Mutating a minibinder against lethal factor

The surface this binder covers on lethal factor, the protease component of anthrax toxin, has two neighbouring parts: a short strand running into a loop, and a helical stretch broken by a turn. The binder is a 72-residue miniprotein with both strands and helix. Nothing here rests on experiment: the structures and the effects on binding are all computed predictions.

The target sequence is: MLIASKLGISPASLPKIIEAQIKSGKNGATVANYRSNDFGETITINTDKKAVSVYKANKYASVKDGWSSQPNTVLHELSHGIHQRLVSELIRTPQGYRKAQQTGRLDAAIIKKGVSKYASTNSDEFHAELISGILSGKHYSKQILDDSILAASSNRIAKRLYKMGLKR

The starting binder is: MYRLTMKRLEPDSTPENAYVLYRFEVAEEDLAEILELFKRDAGIYPVRPVGGNRRRIPYPDGRFVLVEEVAQ

Predicted starting complex, target first:
């Protein structure tokens, strides 16, 4: 509800949120995930109480330690969806495809310092961490924002997020 | 007009419930160049027809693209 209002979109256009067991991978416990398929977009919140307890215990420490841009995992997963929608719109032409390819190209050390360590992993996590950071009230340098889909896209949501995230 | 759907097929999924990375429509005159850009991103294995006006183009990293002709 609040996120849809910030973006100026209907709550019905957001991914469906469900609760179910998520099998943990080799990279640690999974608290939530975002999936998009022919049946729609879904954010699954893990019902595994151990994974949820570990997340609740550590989410603010992860931000304090610089791993995450903000503590809300569901917001991070939603931000993957926002990123994918913006990319899908942009890559409809060869010119737009080339613009999308140029995003997430800053040196990993710059992204780590400017957004979060998780954001420096790859372009997808860069965007999820950046967008979720903006939605949580964080601000970012023009250098960071200009490396993102938010600068490459003419979509009104991208323009709004860019403006919300800009320092000064 | 063609609809392109890039998906990632995971071991426990079907083509229908496979993860959609991107879905978008391209003009006929742009189709070849867009497909060439996809080829450069992931490398190319042989194209596999899936019947009718649909094509499935697999990539080495477990992704595939569905190409469907749609009305303009």
């Amino acid at each position: 509800m609040l996120i849809a209002s910030k973006l100026g979109i209907s709550p019905a256009s957001l991914p469906k949120i469900i609760e179910a067991q998520i099998k943990s991978g080799k990279n640690g416990a999974t608290v939530a995930n975002y999936r998009s398929n022919d049946f729609g977009e879904t954010i699954t919140i893990n019902t595994d109480k151990k994974a949820v307890s570990v997340y609740k215990a550590n989410k603010y420490a992860s931000v304090k330690d610089g791993w995450s841009s903000q503590p809300n995992t569901v917001l991070h997963e939603l931000s993957h969806g926002i990123h994918q929608r913006l990319v899908s719109e942009l890559i409809r032409t060869p010119q737009g495809y080339r613009k999308a390819q140029q995003t997430g190209r800053l040196d990993a050390a710059i992204i780590k310092k400017g957004v979060s360590k998780y954001a420096s992993t790859n372009s997808d996590e860069f965007h999820a961490e950046l967008i979720s950071g903006i939605l949580s009230g964080k601000h970012y340098s023009k250098q960071i924002l200009d490396d993102s889909i938010l600068a490459a896209s003419s979509n009104r949501i991208a323009k709004r997020l860019y403006k919300m995230g800009l320092k000064r | 007009m063609y609809r392109l759907t890039m998906k990632r097929l995971e071991p426990d999924s079907t083509p229908e419930n496979a993860y959609v990375l991107y879905r978008f429509e391209v003009a006929e005159e742009d189709l070849a160049e867009i497909l060439e850009l996809f080829k450069r991103d992931a490398g190319i294995y042989p194209v596999r027809p899936v019947g009718g006006n649909r094509r499935r183009i697999p990539y080495p990293d477990g992704r595939f693209v569905l190409v469907e002709e749609v009305a303009q």

The model cannot place the starting binder on the target with confidence. Each mutant is built from the best design so far and compared with it, and mutations always refer to the binder.

We begin with F24Y and V26Q, both in the binder's second strand, where neither original residue has contacts we can trust. The mutant ranks lower and is dropped. It has no reliable placement either, so there is no structural explanation to offer and no way to separate the two mutations.

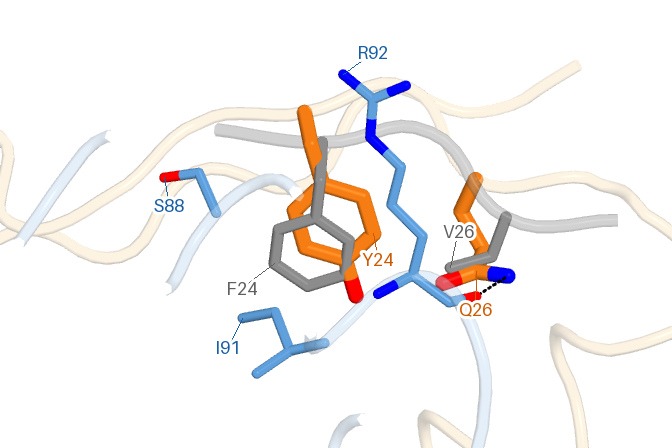
F24Y and V26Q near the target's S88, I91 and R92, with old side chains in gray, new ones in orange and target residues in blue. In every panel, a dashed line is a polar contact in that particular model; only those that persist from model to model count as bonds in the text.

F38I replaces an aromatic ring in the binder's first helix, again with no known contacts, by a smaller branched side chain. This one ranks higher and becomes the best design so far. The binder now takes up a defined position, with I38 against the target's Y97. Perhaps isoleucine lets the helix settle against that ring where phenylalanine is too bulky.

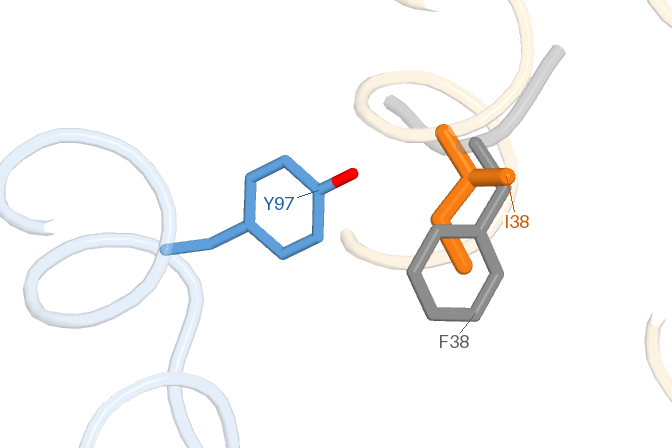
F38I beside the target's Y97.

In the second strand, Y22 lies across the target's Q84, V87 and I91, and Y22A cuts it back to a methyl group. Predicted affinity falls, so tyrosine stays. Alanine only grazes the target's Q84, S88 and I91, and the binder's Y19 and L21 both lose hydrogen bonds to Q84. The ring probably both covers a nonpolar patch and steadies the chain around it.

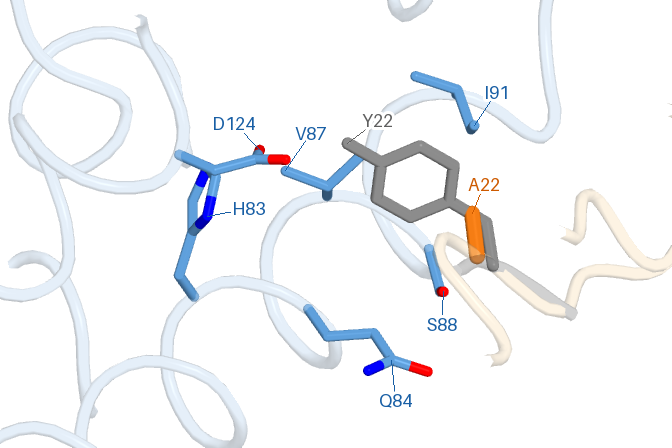
Y22A with the target's H83, Q84, V87, S88, I91 and D124.

Y19K and V20P alter the loop leading into that strand. Y19 rests on the target's Y34, R35 and Q84 and hydrogen bonds to Q84. V20 pairs backbone to backbone with the target's S36, touches S36 and N37, and makes another backbone hydrogen bond to Q84. By the model, the mutant is far less likely to bind, and it is discarded. No dependable pose remains. Proline has no backbone NH to donate, and lysine brings a positive charge near the target's R35, so either could be responsible.

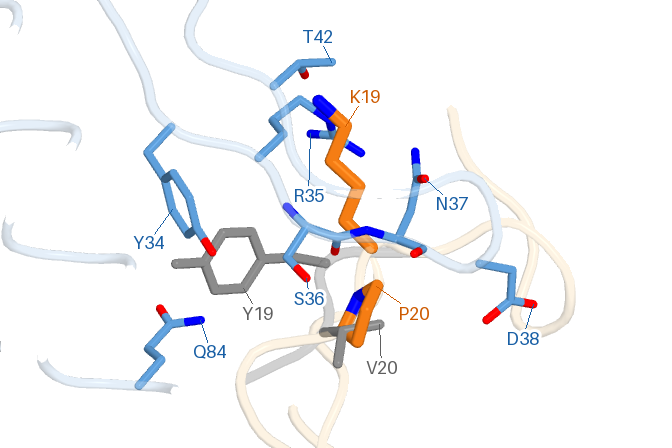
V20P and Y19K, laid onto the earlier design's pose, with the target's Y34, R35, S36, N37, D38, T42 and Q84.

Y19Q changes the same tyrosine alone, putting glutamine where the ring meets the target's Y34, R35 and Q84. The ranking hardly moves, and the mutation is not adopted. Q19 gives up Q84 but still leans on R35 and hydrogen bonds to the backbone of Y34. It looks like an even trade, suggesting that this position does not need a ring.

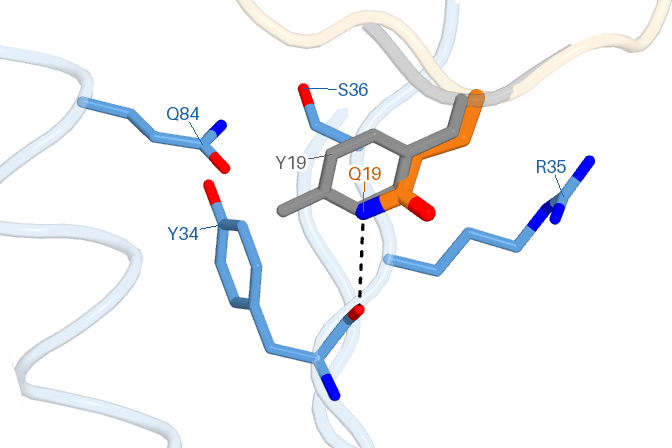
Y19Q with the target's Y34, R35, S36 and Q84.

L21, in the second strand, reaches the target only through a backbone hydrogen bond to Q84. With L21I, predicted affinity is essentially unchanged, and leucine remains. Isoleucine keeps that bond and adds some packing on Q84, while the binder's K7 loses its salt bridge to the target's D38. The gain and loss may cancel.

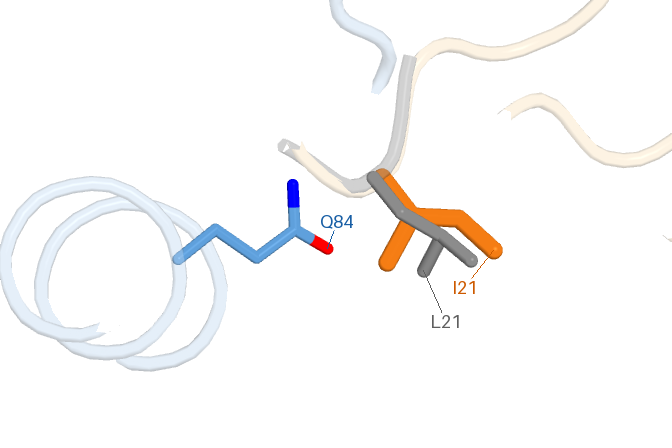
L21I beside the target's Q84.

Next comes N17S with L37K. N17, in a loop, hydrogen bonds through its backbone to the target's R35, while L37, in the first helix, sits against the target's P94, Y97 and R98. This pair ranks far lower and is set aside. The model can no longer position the binder reliably. Lysine is the natural suspect, since it puts a positive charge on a nonpolar contact beside an arginine, but neither mutation is tested alone.

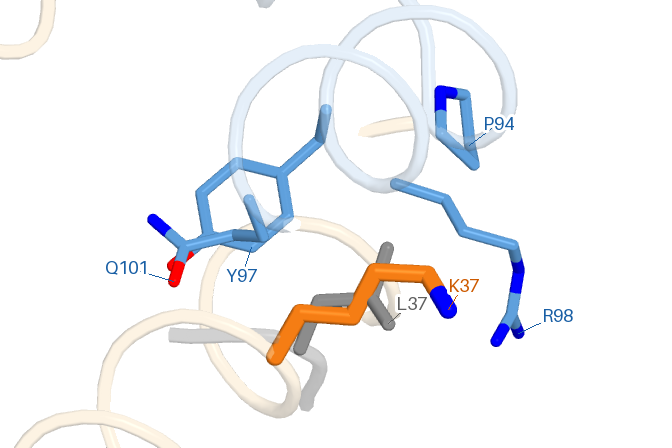
L37K with the target's P94, Y97, R98 and Q101.

N17W and V26G put a large ring at the backbone contact with the target's R35 and remove a strand side chain that only brushes the target's R92. Predicted affinity falls steeply, and neither is kept. Again the placement is uncertain. Tryptophan may crowd the loop, or glycine may loosen the strand. Both mutants that replace N17 lose the pose, though each carries a second change.

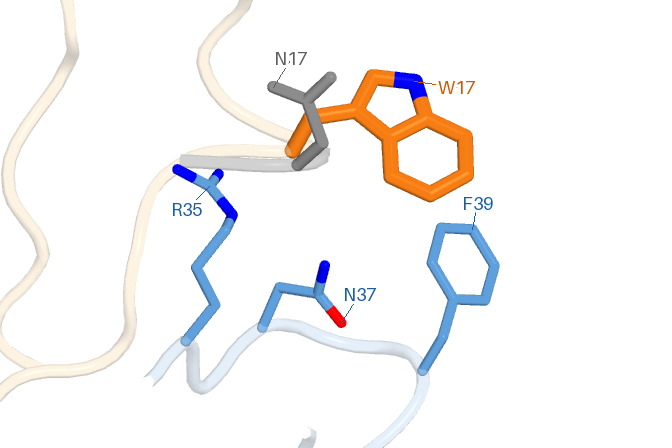
N17W, laid onto the earlier design's pose, with the target's R35, N37 and F39.

Y19Q now returns together with F24Y. Y19 still contacts the target's Y34, R35 and Q84, and F24 lies against the target's I91 and R92. The model finds this mutant far more likely to bind, and both mutations go forward. Q19 again touches R35 and hydrogen bonds to the backbone of Y34, Y24 covers the same residues as phenylalanine, and the binder's V20 loses its bond to Q84. Since Y19Q alone made little difference, the gain points to F24Y, at least alongside Q19, although the contacts do not show why the hydroxyl helps. Its earlier, lower-ranked appearance came with V26Q and without I38.

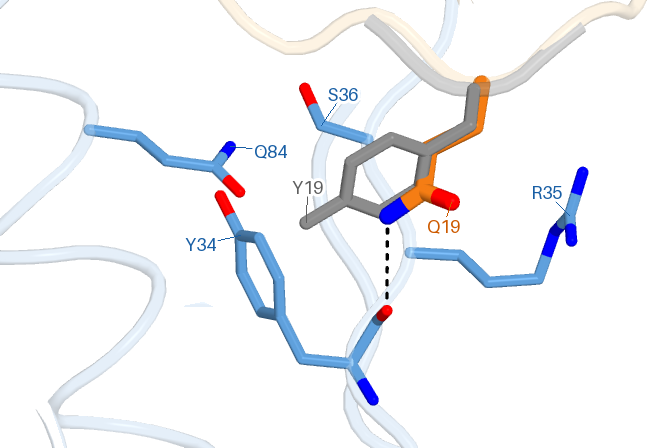
Y19Q with the target's Y34, R35, S36 and Q84.

V20P is then combined with R23T. V20 pairs with the target's S36 backbone and touches S36 and N37, while R23, in the second strand, forms a salt bridge with the target's D38 and a backbone hydrogen bond to S88. The result ranks much lower and is abandoned. As with the earlier proline mutant, no trustworthy pose survives. That fits a need for backbone pairing at position 20, but threonine also removes a charge pair, so the cause may be shared.

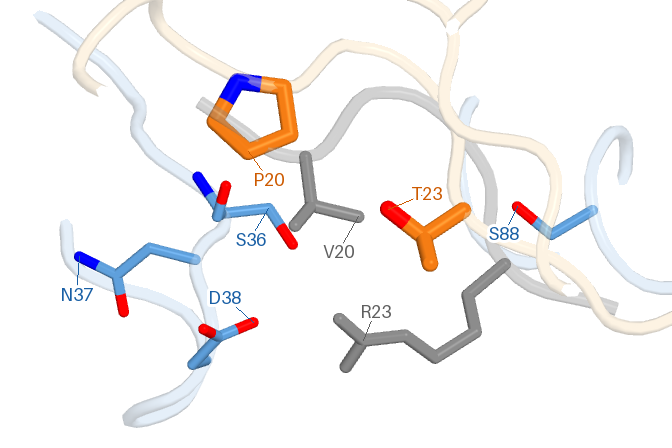
V20P and R23T with the target's S36, N37, D38 and S88.

Q19E and Y24F make an acid of the glutamine that contacts the target's Y34 and R35, and take the hydroxyl off the ring lying on I91 and R92. Predicted affinity falls sharply, so Q19 and Y24 stay. E19 makes only glancing contact with the target's Y34, R35 and S36, the binder's V20 stops packing on S36, and F24 keeps the ring's contacts. A charged glutamate cannot donate a hydrogen bond as glutamine does, which may matter, but undoing F24Y could account for much of the drop.

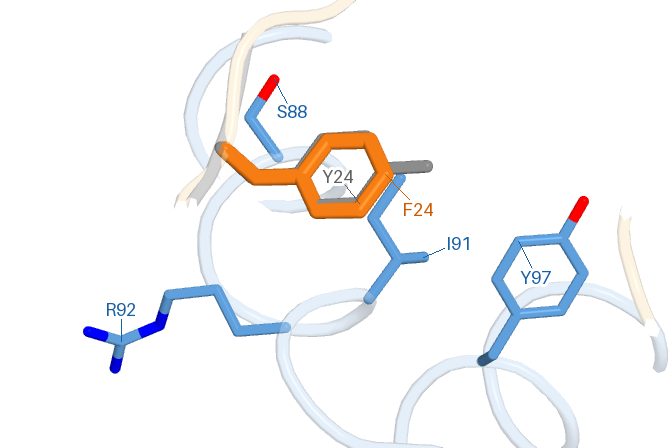
Y24F with the target's S88, I91, R92 and Y97.

K7R and D41E both preserve charge. K7, in the first strand, forms a salt bridge with the target's D38, and D41, in the first helix, packs on the target's Y97 and hydrogen bonds to Y97 and Q101. The mutant ranks higher and takes over as the best design so far. R7 and E41 keep exactly the same partners. Their longer reach may improve the geometry, but the contacts neither show this nor say which mutation matters.

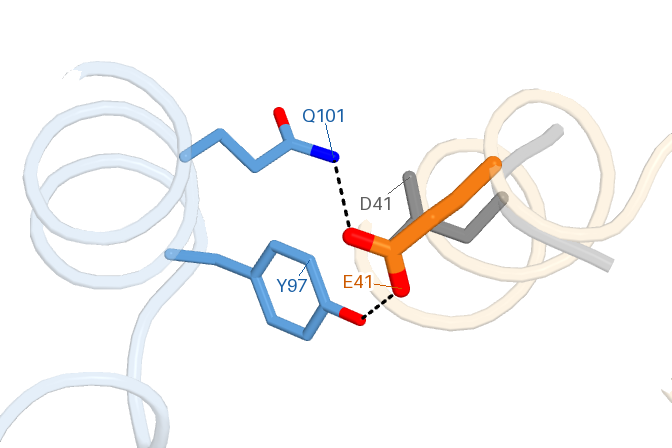
D41E with the target's Y97 and Q101.

Y24V and V26Y in effect move a tyrosine along the second strand, where Y24 touches the target's I91 and R92 and V26 touches R92. By the model, binding becomes less likely, and the swap is not retained. Both new residues pack on I91 and R92, and Y26 hydrogen bonds to the I91 backbone. Elsewhere, the binder's Y22 leaves the target's Q84 and V87 to pack and hydrogen bond with Y97, R23 loses its bond to S88, and V20 regains its bond to Q84. The strand seems to shift, with the new contacts failing to repay the old.

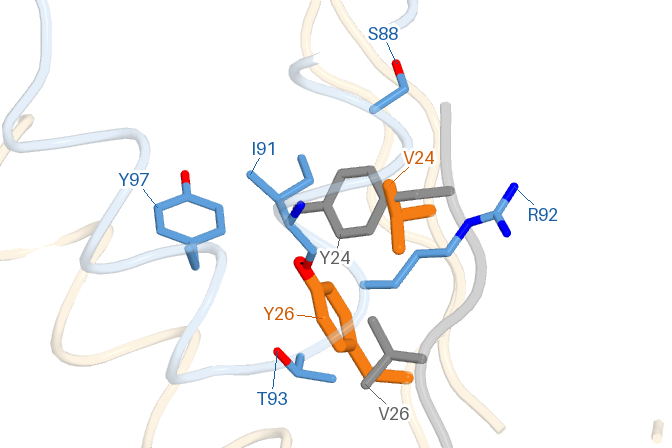
Y24V and V26Y with the target's S88, I91, R92, T93 and Y97.

E10D shortens a loop residue that forms a salt bridge with the target's R35. It ranks about level, and glutamate is left in place. Aspartate makes the same bridge, so the charge probably matters more than the length.

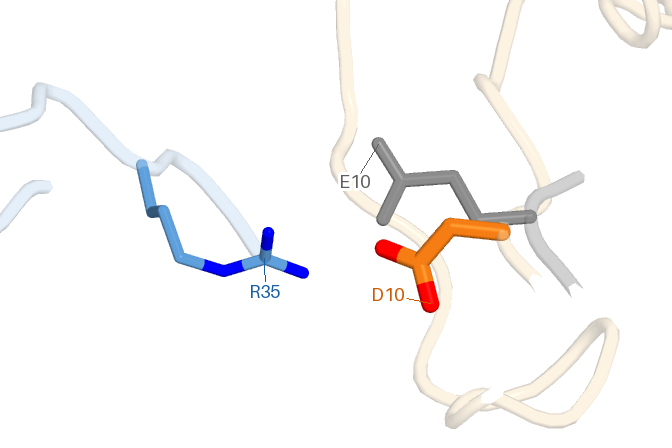
E10D beside the target's R35.

I34, in the binder's first helix, nestles against the target's T93, P94 and Y97, and I34Y puts a much larger residue there. Predicted affinity falls a long way, and isoleucine stays. The tyrosine keeps those contacts, adds I91 and hydrogen bonds to the target backbone at I91, R92 and T93. However, the binder's R23 loses its bond to S88, Y24 comes off R92, and E41 stops packing on Y97. The ring likely acts as a wedge, gaining local contacts while displacing both strand and helix.

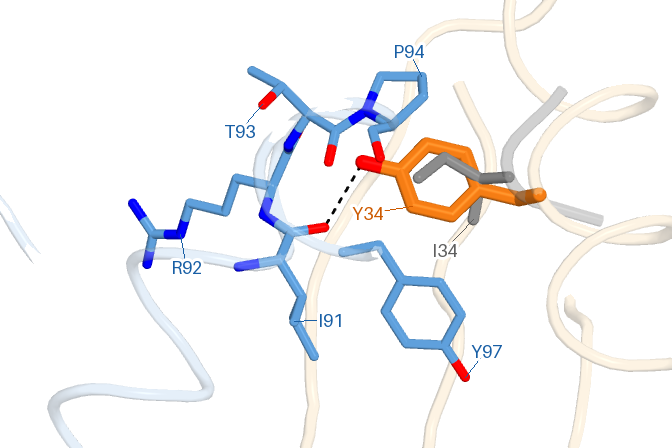
I34Y with the target's I91, R92, T93, P94 and Y97.

D30S removes the charge from a helix residue that touches the target's P94. The model sees no real difference, and D30 remains. Serine touches P94 too, and with no salt bridge at stake, the charge appears dispensable.

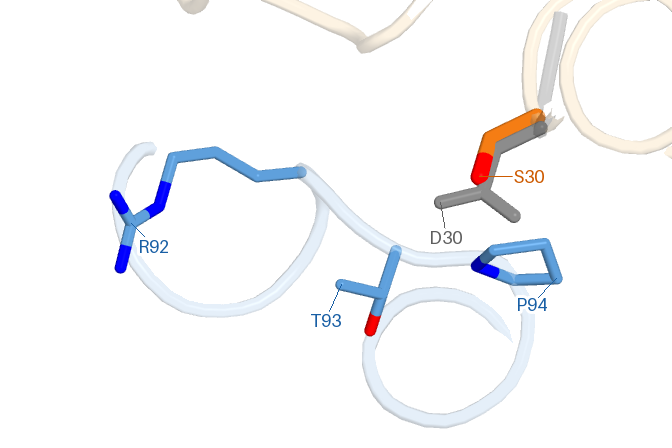
D30S with the target's R92, T93 and P94.

I34V trims one carbon from the side chain that meets the target's T93, P94 and Y97. Predicted affinity holds roughly steady, and the best design so far is unchanged. Valine reaches only P94, and the binder's E41 loses its hydrogen bond to the target's Q101. This site seems to tolerate a small gap much better than extra bulk.

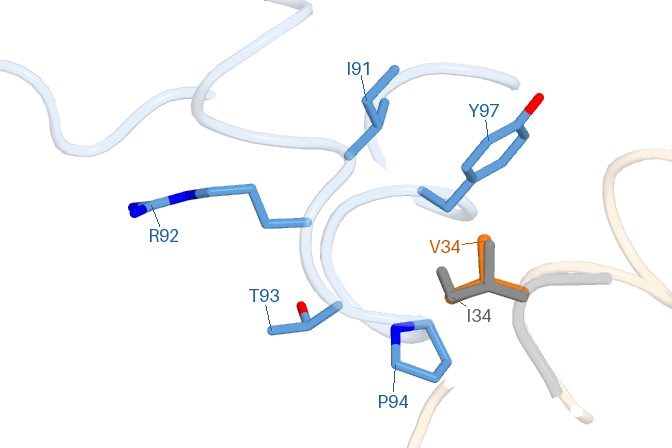
I34V with the target's I91, R92, T93, P94 and Y97.

V20I and D30E each add a carbon, one at the contact with the target's S36 and N37, the other beside P94. The mutant ranks about the same and is not carried forward. Both residues keep their contacts, including the backbone pairing with S36, which presumably explains why isoleucine is accepted at position 20.

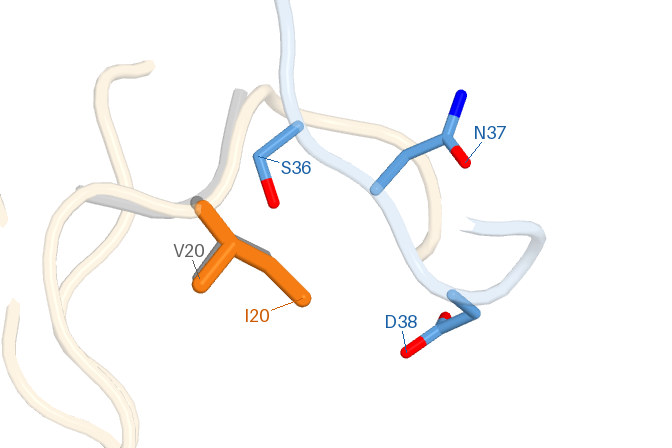
V20I with the target's S36, N37 and D38.

Y24Q replaces the ring lying on the target's I91 and R92 with a flexible polar side chain. This mutant is far less likely to bind, by the model, and is dropped. The binder no longer has a credible pose. Polarity alone evidently cannot stand in for tyrosine, probably because the ring supplies a broad surface for I91 and the aliphatic part of R92.

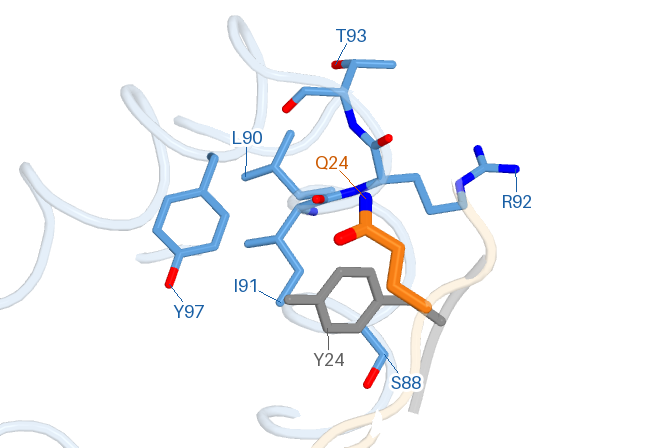
Y24Q, laid onto the earlier design's pose, with the target's S88, L90, I91, R92, T93 and Y97.

The best design overall carries K7R, Y19Q, F24Y, F38I and D41E. It ranks far higher than the start, and its interface is predicted with confidence.

Its sequence is: MYRLTMRRLEPDSTPENAQVLYRYEVAEEDLAEILELIKREAGIYPVRPVGGNRRRIPYPDGRFVLVEEVAQ

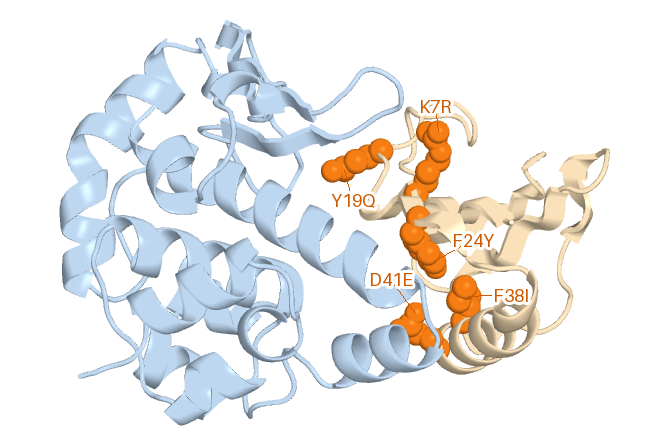
The whole final complex, with the target in pale blue, the binder in pale orange and side chains that differ from the start as orange spheres.

For this target, the predictions favor a binder that holds both parts of the surface. Against the target's helical stretch, they favor tyrosine at binder position 22, over Q84, V87 and I91, and tyrosine at 24, over I91 and R92, with backbone hydrogen bonds from positions 21 and 23 to Q84 and S88. The target's P94 and Y97 suit moderate aliphatic side chains: isoleucine or valine at binder position 34, leucine at 37 and isoleucine at 38. Acids border this patch, with the binder's E41 reaching the target's Y97 and Q101 and its E33 pairing with R98.

At the target's strand and loop, the favored arrangement is valine or isoleucine at binder position 20, paired with the S36 backbone, glutamine at 19 against R35, either acid at 10 for R35, and arginines at 7 and 23 for D38. Position 30 is permissive, and 21 accepts leucine or isoleucine. The predictions argue against stripping the rings from 22 or 24 and against bulky aromatics at 34 or 38. With less certainty, because these changes came in pairs, they also disfavor proline at 20, lysine at 37 and replacing N17. Extra contacts at one position are not favored when they cost the fit of the rest.